A nanobody against a cyanobacterial DUF4160 protein

The surface this nanobody covers is made of a helix, a neighbouring strand and the loops around them, with charged and hydrophobic side chains lying close together. It belongs to a DUF4160 domain-containing protein from Cyanophyceae. Nothing here comes from an experiment: the structures and all effects on binding are computed.

The target sequence: MPLVLKDQKRNLYVYIYPNDHEPSHVHVFVGRKKSWDQGNIKISLGDNENAPEIIIVDPNIETKLIKEALLLIANNQDLLLEKWRSIHDKKEMDDGGSDG

The starting nanobody, 117 residues long: QVQLQESGGGLVQPGGSLRLSCAASGSIFGYILMGWYRQAPGKQREPVAISTRDGDTDYAEPVKGRFTISRDNAQNKVYLQMNSLKPEDTAVYYCWLLGRSGLSNSWGQGTQVTVSS

Co-folded model of the target and the binder:
């Protein structure tokens, strides 16, 4: 499972999927992800000059949790960008290294 | 998409107070979050204060107890009261709104706050 960060007190779980494309982003779930169609919040990670931004919010997620998710990602931007690069540099290596 | 117009920035001495205002060009009713970010020289833009439409608020740790976000729903305005200002609060402050759909981050142009003797 591509879980990269969790906030157990708020029941928020942050995922980076190896097959997702730029721009760098995460999926934040209320509770651990259990199904592909489970509601979530898609948040861009931004970069050195730009803050994380909400891309899409599924309709059943409470606004308080959306606020808390955004702050969680913003407070962990550098870590999450490092994890994004680690996962997608590894994916690029795997794609280019089909002989392995 | 609404336009955001900030005011109230400027130069202030340490320990002083300043109030930032953000006027939206249209209704803010459809926005689910609103707030203030700041960007100091050489640093990433960071959230400072965020409020839900219903008034549930959070603050960045360095400003808790000193800054207060508020809003005027009837006038479509958002405020940031900044008290006990410190030199490390020097930054460009940006007003920000978020709608529920993925195209709805709206940013102001920024207003400079400088805390210096």
């Amino acid at each position: 499972m591509p879980l990269v960060l969790k906030d157990q007190k708020r029941n928020l779980y942050v995922y980076i999927y190896p097959n997702d494309h730029e721009p760098s982003h995460v999926h934040v779930f209320v509770g651990r992800k259990k199904s592909w169609d489970q509601g979530n919040i898609k948040i861009s990670l931004g970069d050195n000059e730009n803050a994380p931004e909400i891309i899409i919010v599924d309709p059943n997620i409470e606004t308080k949790l959306i606020k808390e998710a955004l702050l969680l990602i913003a407070n962990n931007q550098d870590l999450l960008l490092e994890k994004w690069r680690s996962i997608h540099d590894k994916k690029e290596m795997d794609d280019g290294g089909s002989d392995g | 998409q609404v336009q955001l117009q900030e005011s109230g920035g400027g130069l202030v001495q340490p320990g002083g107070s300043l109030r930032l205002s953000c006027a939206a060009s249209g209704s803010i009713f459809g926005y689910i979050l609103m707030g203030w970010y700041r960007q100091a020289p050489g640093k990433q833009r960071e959230p400072v204060a965020i409020s839900t439409r219903d008034g549930d608020t959070d603050y960045a740790e360095p400003v808790k107890g000193r800054f207060t976000i508020s809003r005027d729903n009837a006038q479509n305005k958002v405020y940031l009261q900044m008290n006990s200002l410190k030199p490390e609060d020097t930054a460009v402050y940006y007003c920000w709104l978020l709608g529920r759909s993925g195209l709805s981050n709206s940013w102001g142009q920024g207003t400079q706050v400088t805390v210096s003797s």

Residues are numbered sequentially along each chain, without an antibody numbering scheme. Every replacement is in the nanobody, and each mutant is made from, and compared with, the best design so far.

The first mutant changes isoleucine 32 to phenylalanine and arginine 100 to lysine. Predicted affinity is lower. In CDR1, Ile32 only grazes the target's Thr63 and Ile66, while Arg100 in CDR3 hydrogen bonds to the backbone of target Ile61. Lysine keeps the charge but may not reproduce that bond. The mutant has no reliable modelled pose, so this remains a guess.

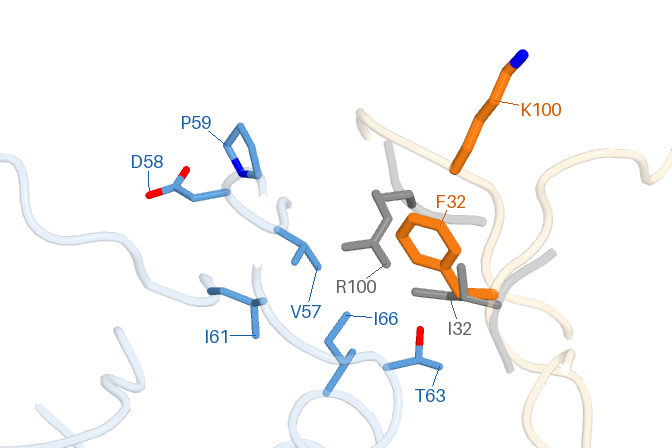
Arginine 100 to lysine and isoleucine 32 to phenylalanine near target Ile61, Thr63 and Ile66, with old side chains gray, new ones orange and target residues blue. In every panel, a dashed line is a polar contact in that particular model; the description keeps to bonds found in a majority of the models.

Leucine 33 to tryptophan, isoleucine 50 to threonine and leucine 98 to isoleucine together are predicted to weaken binding. Leu33 and Ile50 rest on the target helix, sharing its Lys67 and touching Ile66 and Leu71 respectively, and Leu98 meets Ile54 on the target strand. Reshaping these hydrophobic contacts could spoil the fit, though the new arrangement is uncertain.

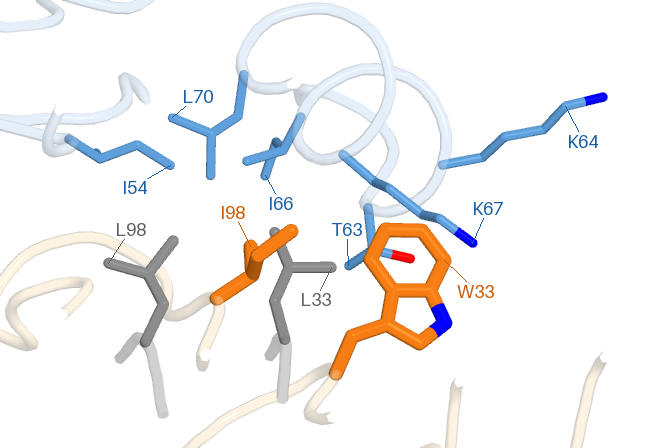
Leucine 33 to tryptophan and leucine 98 to isoleucine, with target Ile54, Ile66, Lys67 and Leu70.

With isoleucine 32 to valine, arginine 100 to phenylalanine and glycine 102 to arginine, the design comes out behind in the prediction. Ile32 and Gly102 have only marginal contacts, but a phenylalanine side chain cannot make Arg100's hydrogen bond to target Ile61. That is a plausible cost, with no dependable pose to confirm it.

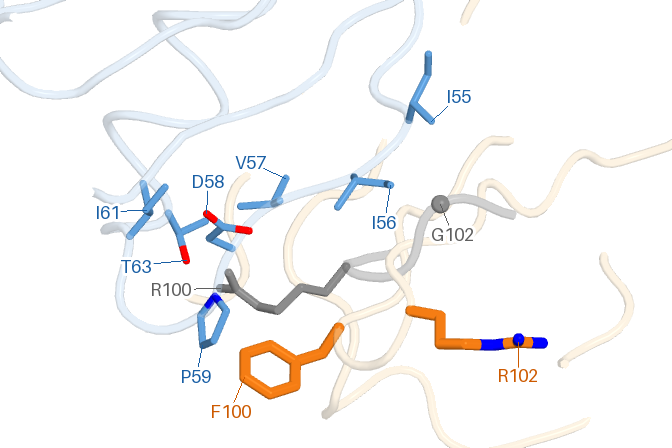
Arginine 100 to phenylalanine and glycine 102 to arginine beside target Ile55, Asp58 and Ile61.

The next mutant combines threonine 52 to serine, aspartate 56 to glycine and glycine 102 to serine. The predicted effect is negative. In CDR2, Thr52 lies against target Thr63 and Lys67, and Asp56 forms a salt bridge with that lysine. The replacements remove a methyl group and a charge there, but where the nanobody then sits is unclear.

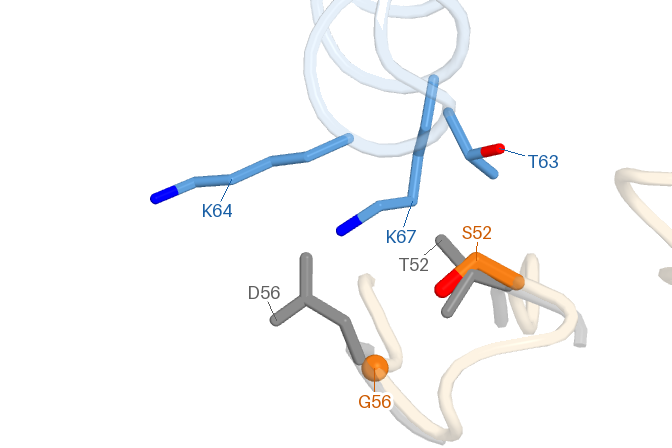
Threonine 52 to serine and aspartate 56 to glycine facing target Thr63, Lys64 and Lys67.

Changing threonine 57 to alanine and aspartate 58 to serine is predicted to strengthen binding greatly. The nanobody's Asp58 forms a salt bridge with target Lys67 but also sits near the like-charged Glu68. Ser58 hydrogen bonds to both, which probably suits this mixed-charge spot better, even though the nanobody's Asp56 loses its own salt bridge. Ala57 just brushes the lysine, and its share is not isolated. Both replacements are carried forward.

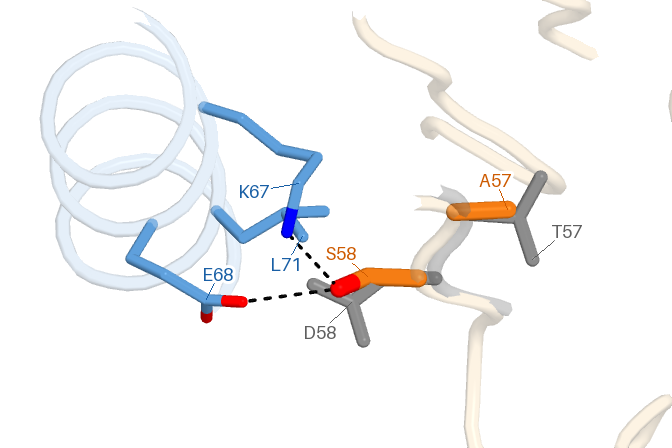
Aspartate 58 to serine and threonine 57 to alanine, with target Lys67, Glu68 and Leu71.

Serine 58 to arginine, paired with asparagine 105 to histidine, gives much lower predicted affinity. Asn105 in CDR3 scarcely touches target Glu53 and Ile54, whereas Ser58 holds the hydrogen bonds to the helix. A long, positive arginine might crowd or repel target Lys67, although no convincing pose emerges.

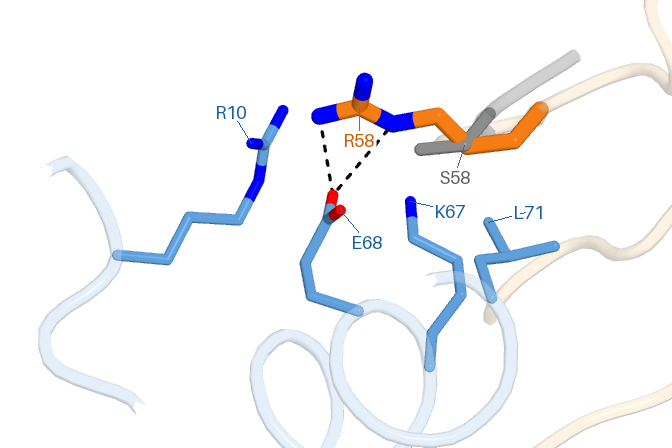
Serine 58 to arginine among target Arg10, Lys67, Glu68 and Leu71.

Threonine 52 to serine with asparagine 105 to aspartate is expected to reduce affinity sharply. Serine offers less surface to target Thr63 and Lys67, and aspartate would bring a negative charge near target Glu53. Either could matter, and the complex is too uncertain to say which.

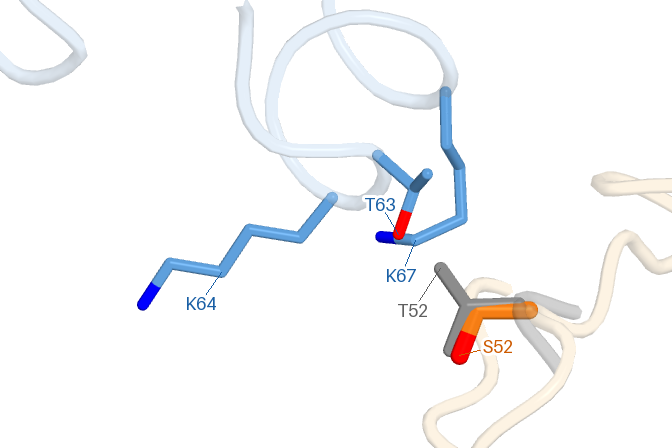
Threonine 52 to serine, laid onto the earlier design's pose, with target Thr63, Lys64 and Lys67.

On its own, asparagine 105 to arginine leaves predicted affinity about the same. Arginine turns a glancing contact into a salt bridge with target Glu53. Elsewhere the nanobody's Gln44 hydrogen bonds to target Gln77, and its Asp56 pairs with Lys67 again. The contacts do not explain the lack of a gain, and the replacement is not kept.

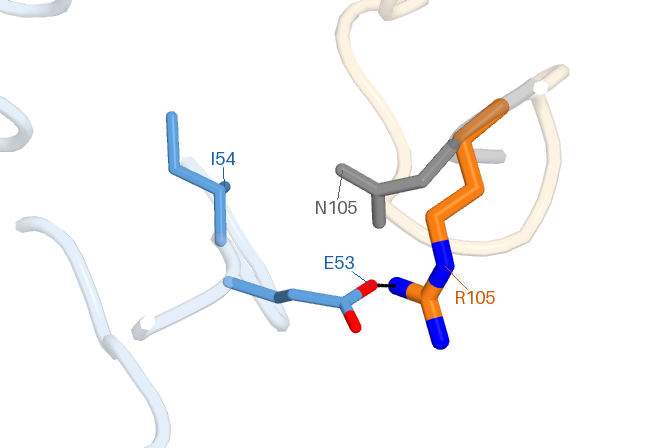
Asparagine 105 to arginine next to target Glu53 and Ile54.

Serine 58 to asparagine, also alone, is predicted to weaken binding. Asn58 still hydrogen bonds to target Lys67 and now touches Leu71, but the bond to Glu68 is gone. This suggests that serine's value lies in engaging both charged neighbours.

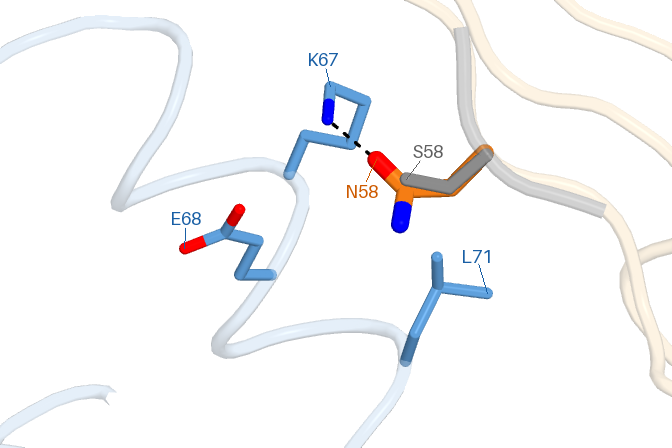
Serine 58 to asparagine against target Lys67, Glu68 and Leu71.

A mutant carrying leucine 33 to asparagine, serine 58 to valine and arginine 100 to glutamine comes out far behind in the prediction. It puts a polar group where Leu33 meets target Ile66, removes the hydroxyl of Ser58 and shortens the side chain reaching target Ile61. With no trustworthy pose, these effects cannot be separated.

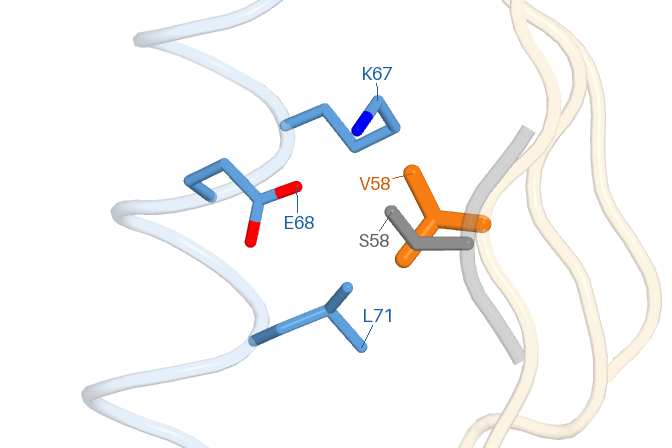
Serine 58 to valine, laid onto the earlier design's pose, with target Lys67, Glu68 and Leu71.

Glycine 102 to proline is expected to enhance affinity. Neither residue makes steady contact with the target, but the neighbouring Leu103 now settles on target Ile54, and the nanobody's Asp56 regains its salt bridge with Lys67. Proline restricts the backbone, so it may hold CDR3 in a shape that fits the strand. It joins the best design so far.

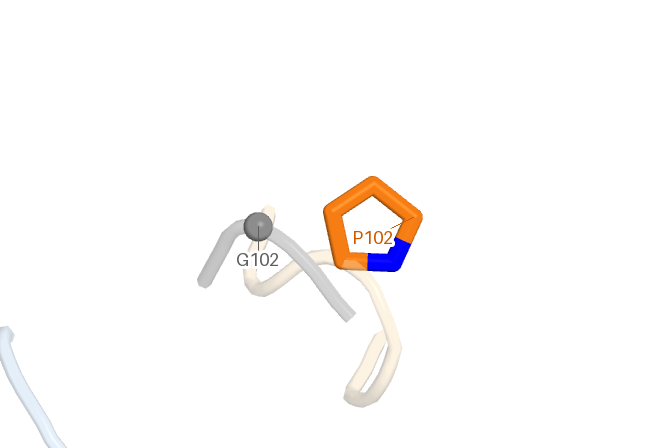
Glycine 102 to proline, with no target residue close enough to be drawn.

For aspartate 56 to asparagine plus leucine 98 to arginine, the predicted effect is negative. Asn56 trades salt bridges with target Lys64 and Lys67 for a hydrogen bond to Lys67. Arg98 adds hydrogen bonds to the backbone of target Ile54 and Ile55, but Leu103 loses its contact with those residues, and Leu33 comes away from target Ile66. The new bonds apparently do not repay the lost charge pairing and hydrophobic contact.

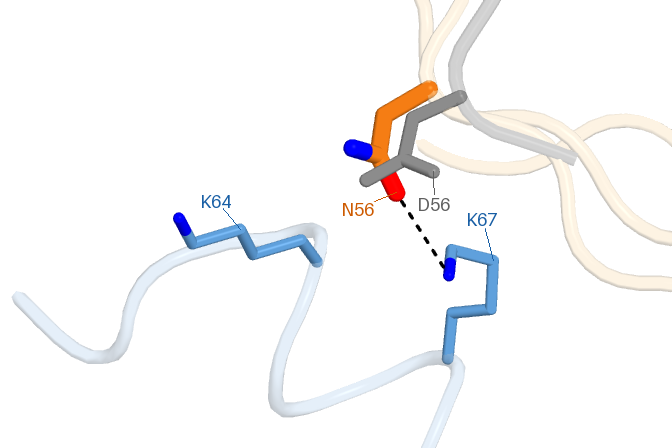
Aspartate 56 to asparagine beside target Lys64 and Lys67.

Predicted affinity is far lower with isoleucine 50 to phenylalanine, serine 58 to asparagine and leucine 98 to asparagine. Asn58 is already unfavorable alone. In addition, a ring may be too bulky where Ile50 meets target Lys67 and Leu71, and Asn98 offers little hydrophobic surface to target Ile54. The model cannot place this mutant with confidence.

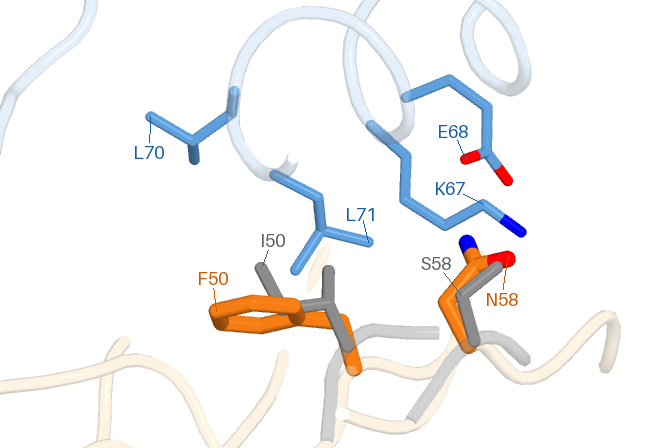
Serine 58 to asparagine and isoleucine 50 to phenylalanine, laid onto the earlier design's pose, with target Lys67, Glu68, Leu70 and Leu71.

Serine 58 to glycine together with leucine 103 to phenylalanine comes out behind in the prediction. Phe103 extends leucine's contact with target Ile54 and Ile55 to Ile56, but Gly58 has no side chain to hydrogen bond with Lys67 and Glu68. That loss seems the likelier cause, though the phenylalanine is not tried alone.

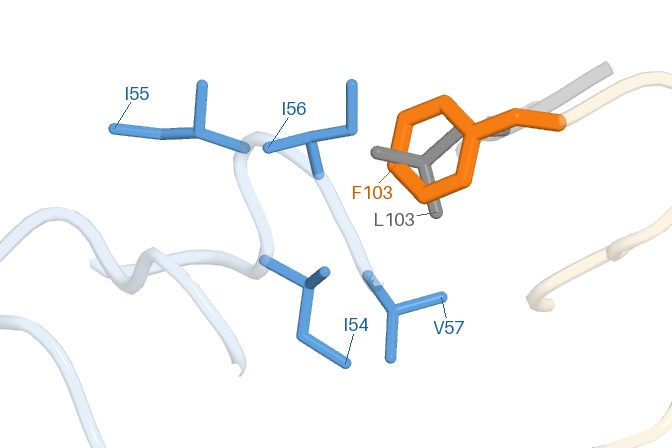
Leucine 103 to phenylalanine along target Ile54, Ile55, Ile56 and Val57.

Another mutant changes phenylalanine 29 to serine, tyrosine 59 to asparagine and asparagine 105 to arginine, and is predicted to strengthen binding. Arg105 forms a salt bridge with target Glu53 and a hydrogen bond to the backbone of Ile54. Positions 29 and 59 have no steady target contact before or after. Since the arginine alone was neutral in an earlier design, it cannot simply take the credit. All three replacements are kept.

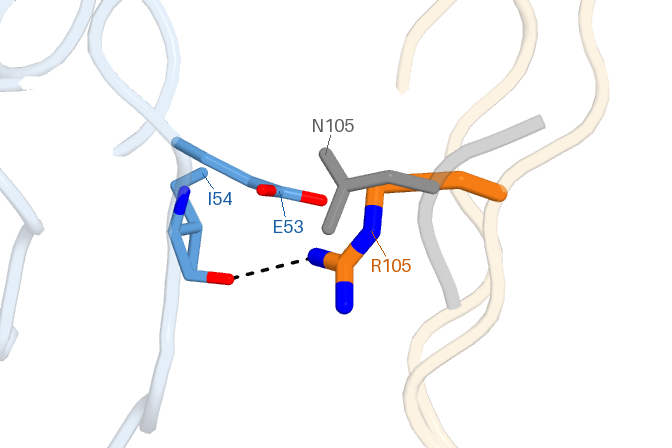
Asparagine 105 to arginine at target Glu53 and Ile54.

Leucine 103 to isoleucine with arginine 105 to histidine makes essentially no difference to predicted affinity. His105 gives up the salt bridge with target Glu53 but keeps the backbone bond to Ile54, and Ile103 reaches target Val57 as well as Ile54 and Ile55. The nanobody's Leu98 gains contact with the strand, while its Lys64 nears the like-charged target Arg10. Gains and losses may cancel, and neither replacement is kept.

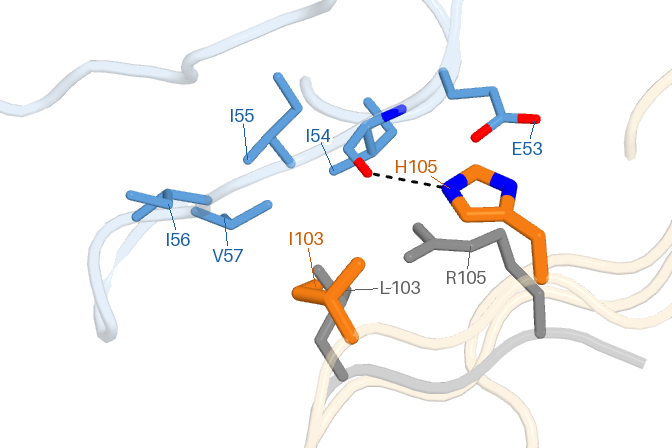
Leucine 103 to isoleucine and arginine 105 to histidine along the target strand from Glu53 to Val57.

Leucine 33 to glutamate, serine 51 to valine and serine 58 to valine are expected to reduce affinity severely. Ser51 hardly touches the target, but glutamate would put a charge against target Ile66, and Val58 cannot repeat serine's hydrogen bonds. These are inferences from the parent, as the mutant's pose is unresolved.

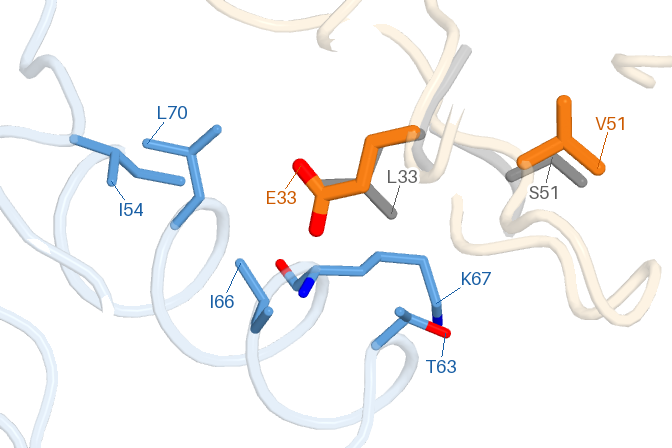
Leucine 33 to glutamate and serine 51 to valine, laid onto the earlier design's pose, with target Ile66, Lys67 and Leu70.

With leucine 33 to glutamine and threonine 52 to asparagine, the predicted effect is strongly negative. Leu33 and Thr52 between them cover target Thr63, Lys64, Ile66 and Lys67. Polar amides may fit this face of the helix poorly, though the mutant's placement is doubtful.

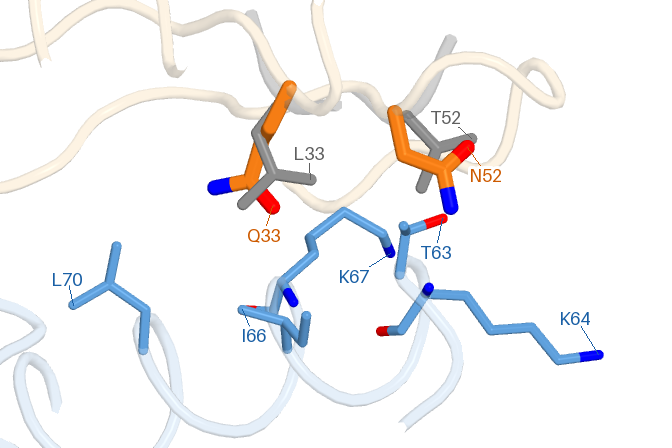
Leucine 33 to glutamine and threonine 52 to asparagine, laid onto the earlier design's pose, with target Thr63, Lys64, Ile66 and Lys67.

The best design overall carries Ser29, Ala57, Ser58, Asn59, Pro102 and Arg105. Its predicted affinity is much higher than that of the starting nanobody, and its interface is modelled with confidence.

The final sequence: QVQLQESGGGLVQPGGSLRLSCAASGSISGYILMGWYRQAPGKQREPVAISTRDGDASNAEPVKGRFTISRDNAQNKVYLQMNSLKPEDTAVYYCWLLGRSPLSRSWGQGTQVTVSS

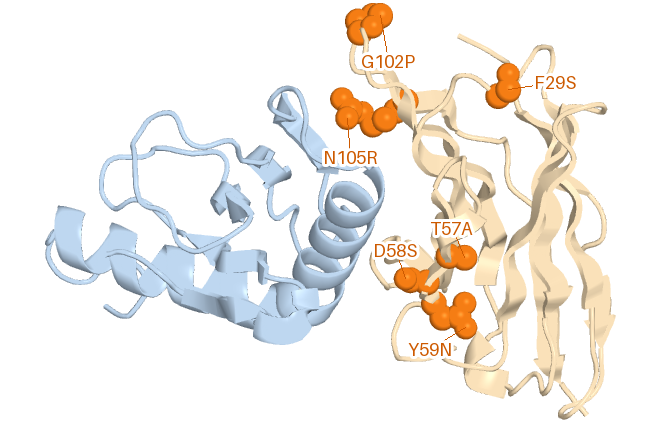
The whole final complex, with the target pale blue, the nanobody pale orange and the side chains that differ from the start as orange spheres.

On the target helix, the predictions favor hydrophobic cover for Ile66, Leu70, Leu71 and Ala74, supplied by the nanobody's Leu33, Pro47, Ile50 and Trp96. Target Lys67 is the hub: the nanobody's Thr52 rests against it, Asp56 offers it a negative charge, and the small, polar Ser58 links it with Glu68, the preference most directly supported by a single replacement.

Along the target strand, the predictions favor an aliphatic side chain at nanobody position 103, proline before it, and a residue at 105 that can hydrogen bond to the backbone of target Ile54, with a salt bridge to Glu53 apparently optional. The nanobody's Arg100 ties CDR3 to the backbone of the adjoining target loop.

The predictions argue against a charged, bulkier or non-hydrogen-bonding residue at nanobody position 58. Polar or oversized side chains at 33, and replacements at 50, 52, 56, 98 and 100, also look best avoided, although those appear only in combinations, so their individual costs are unknown.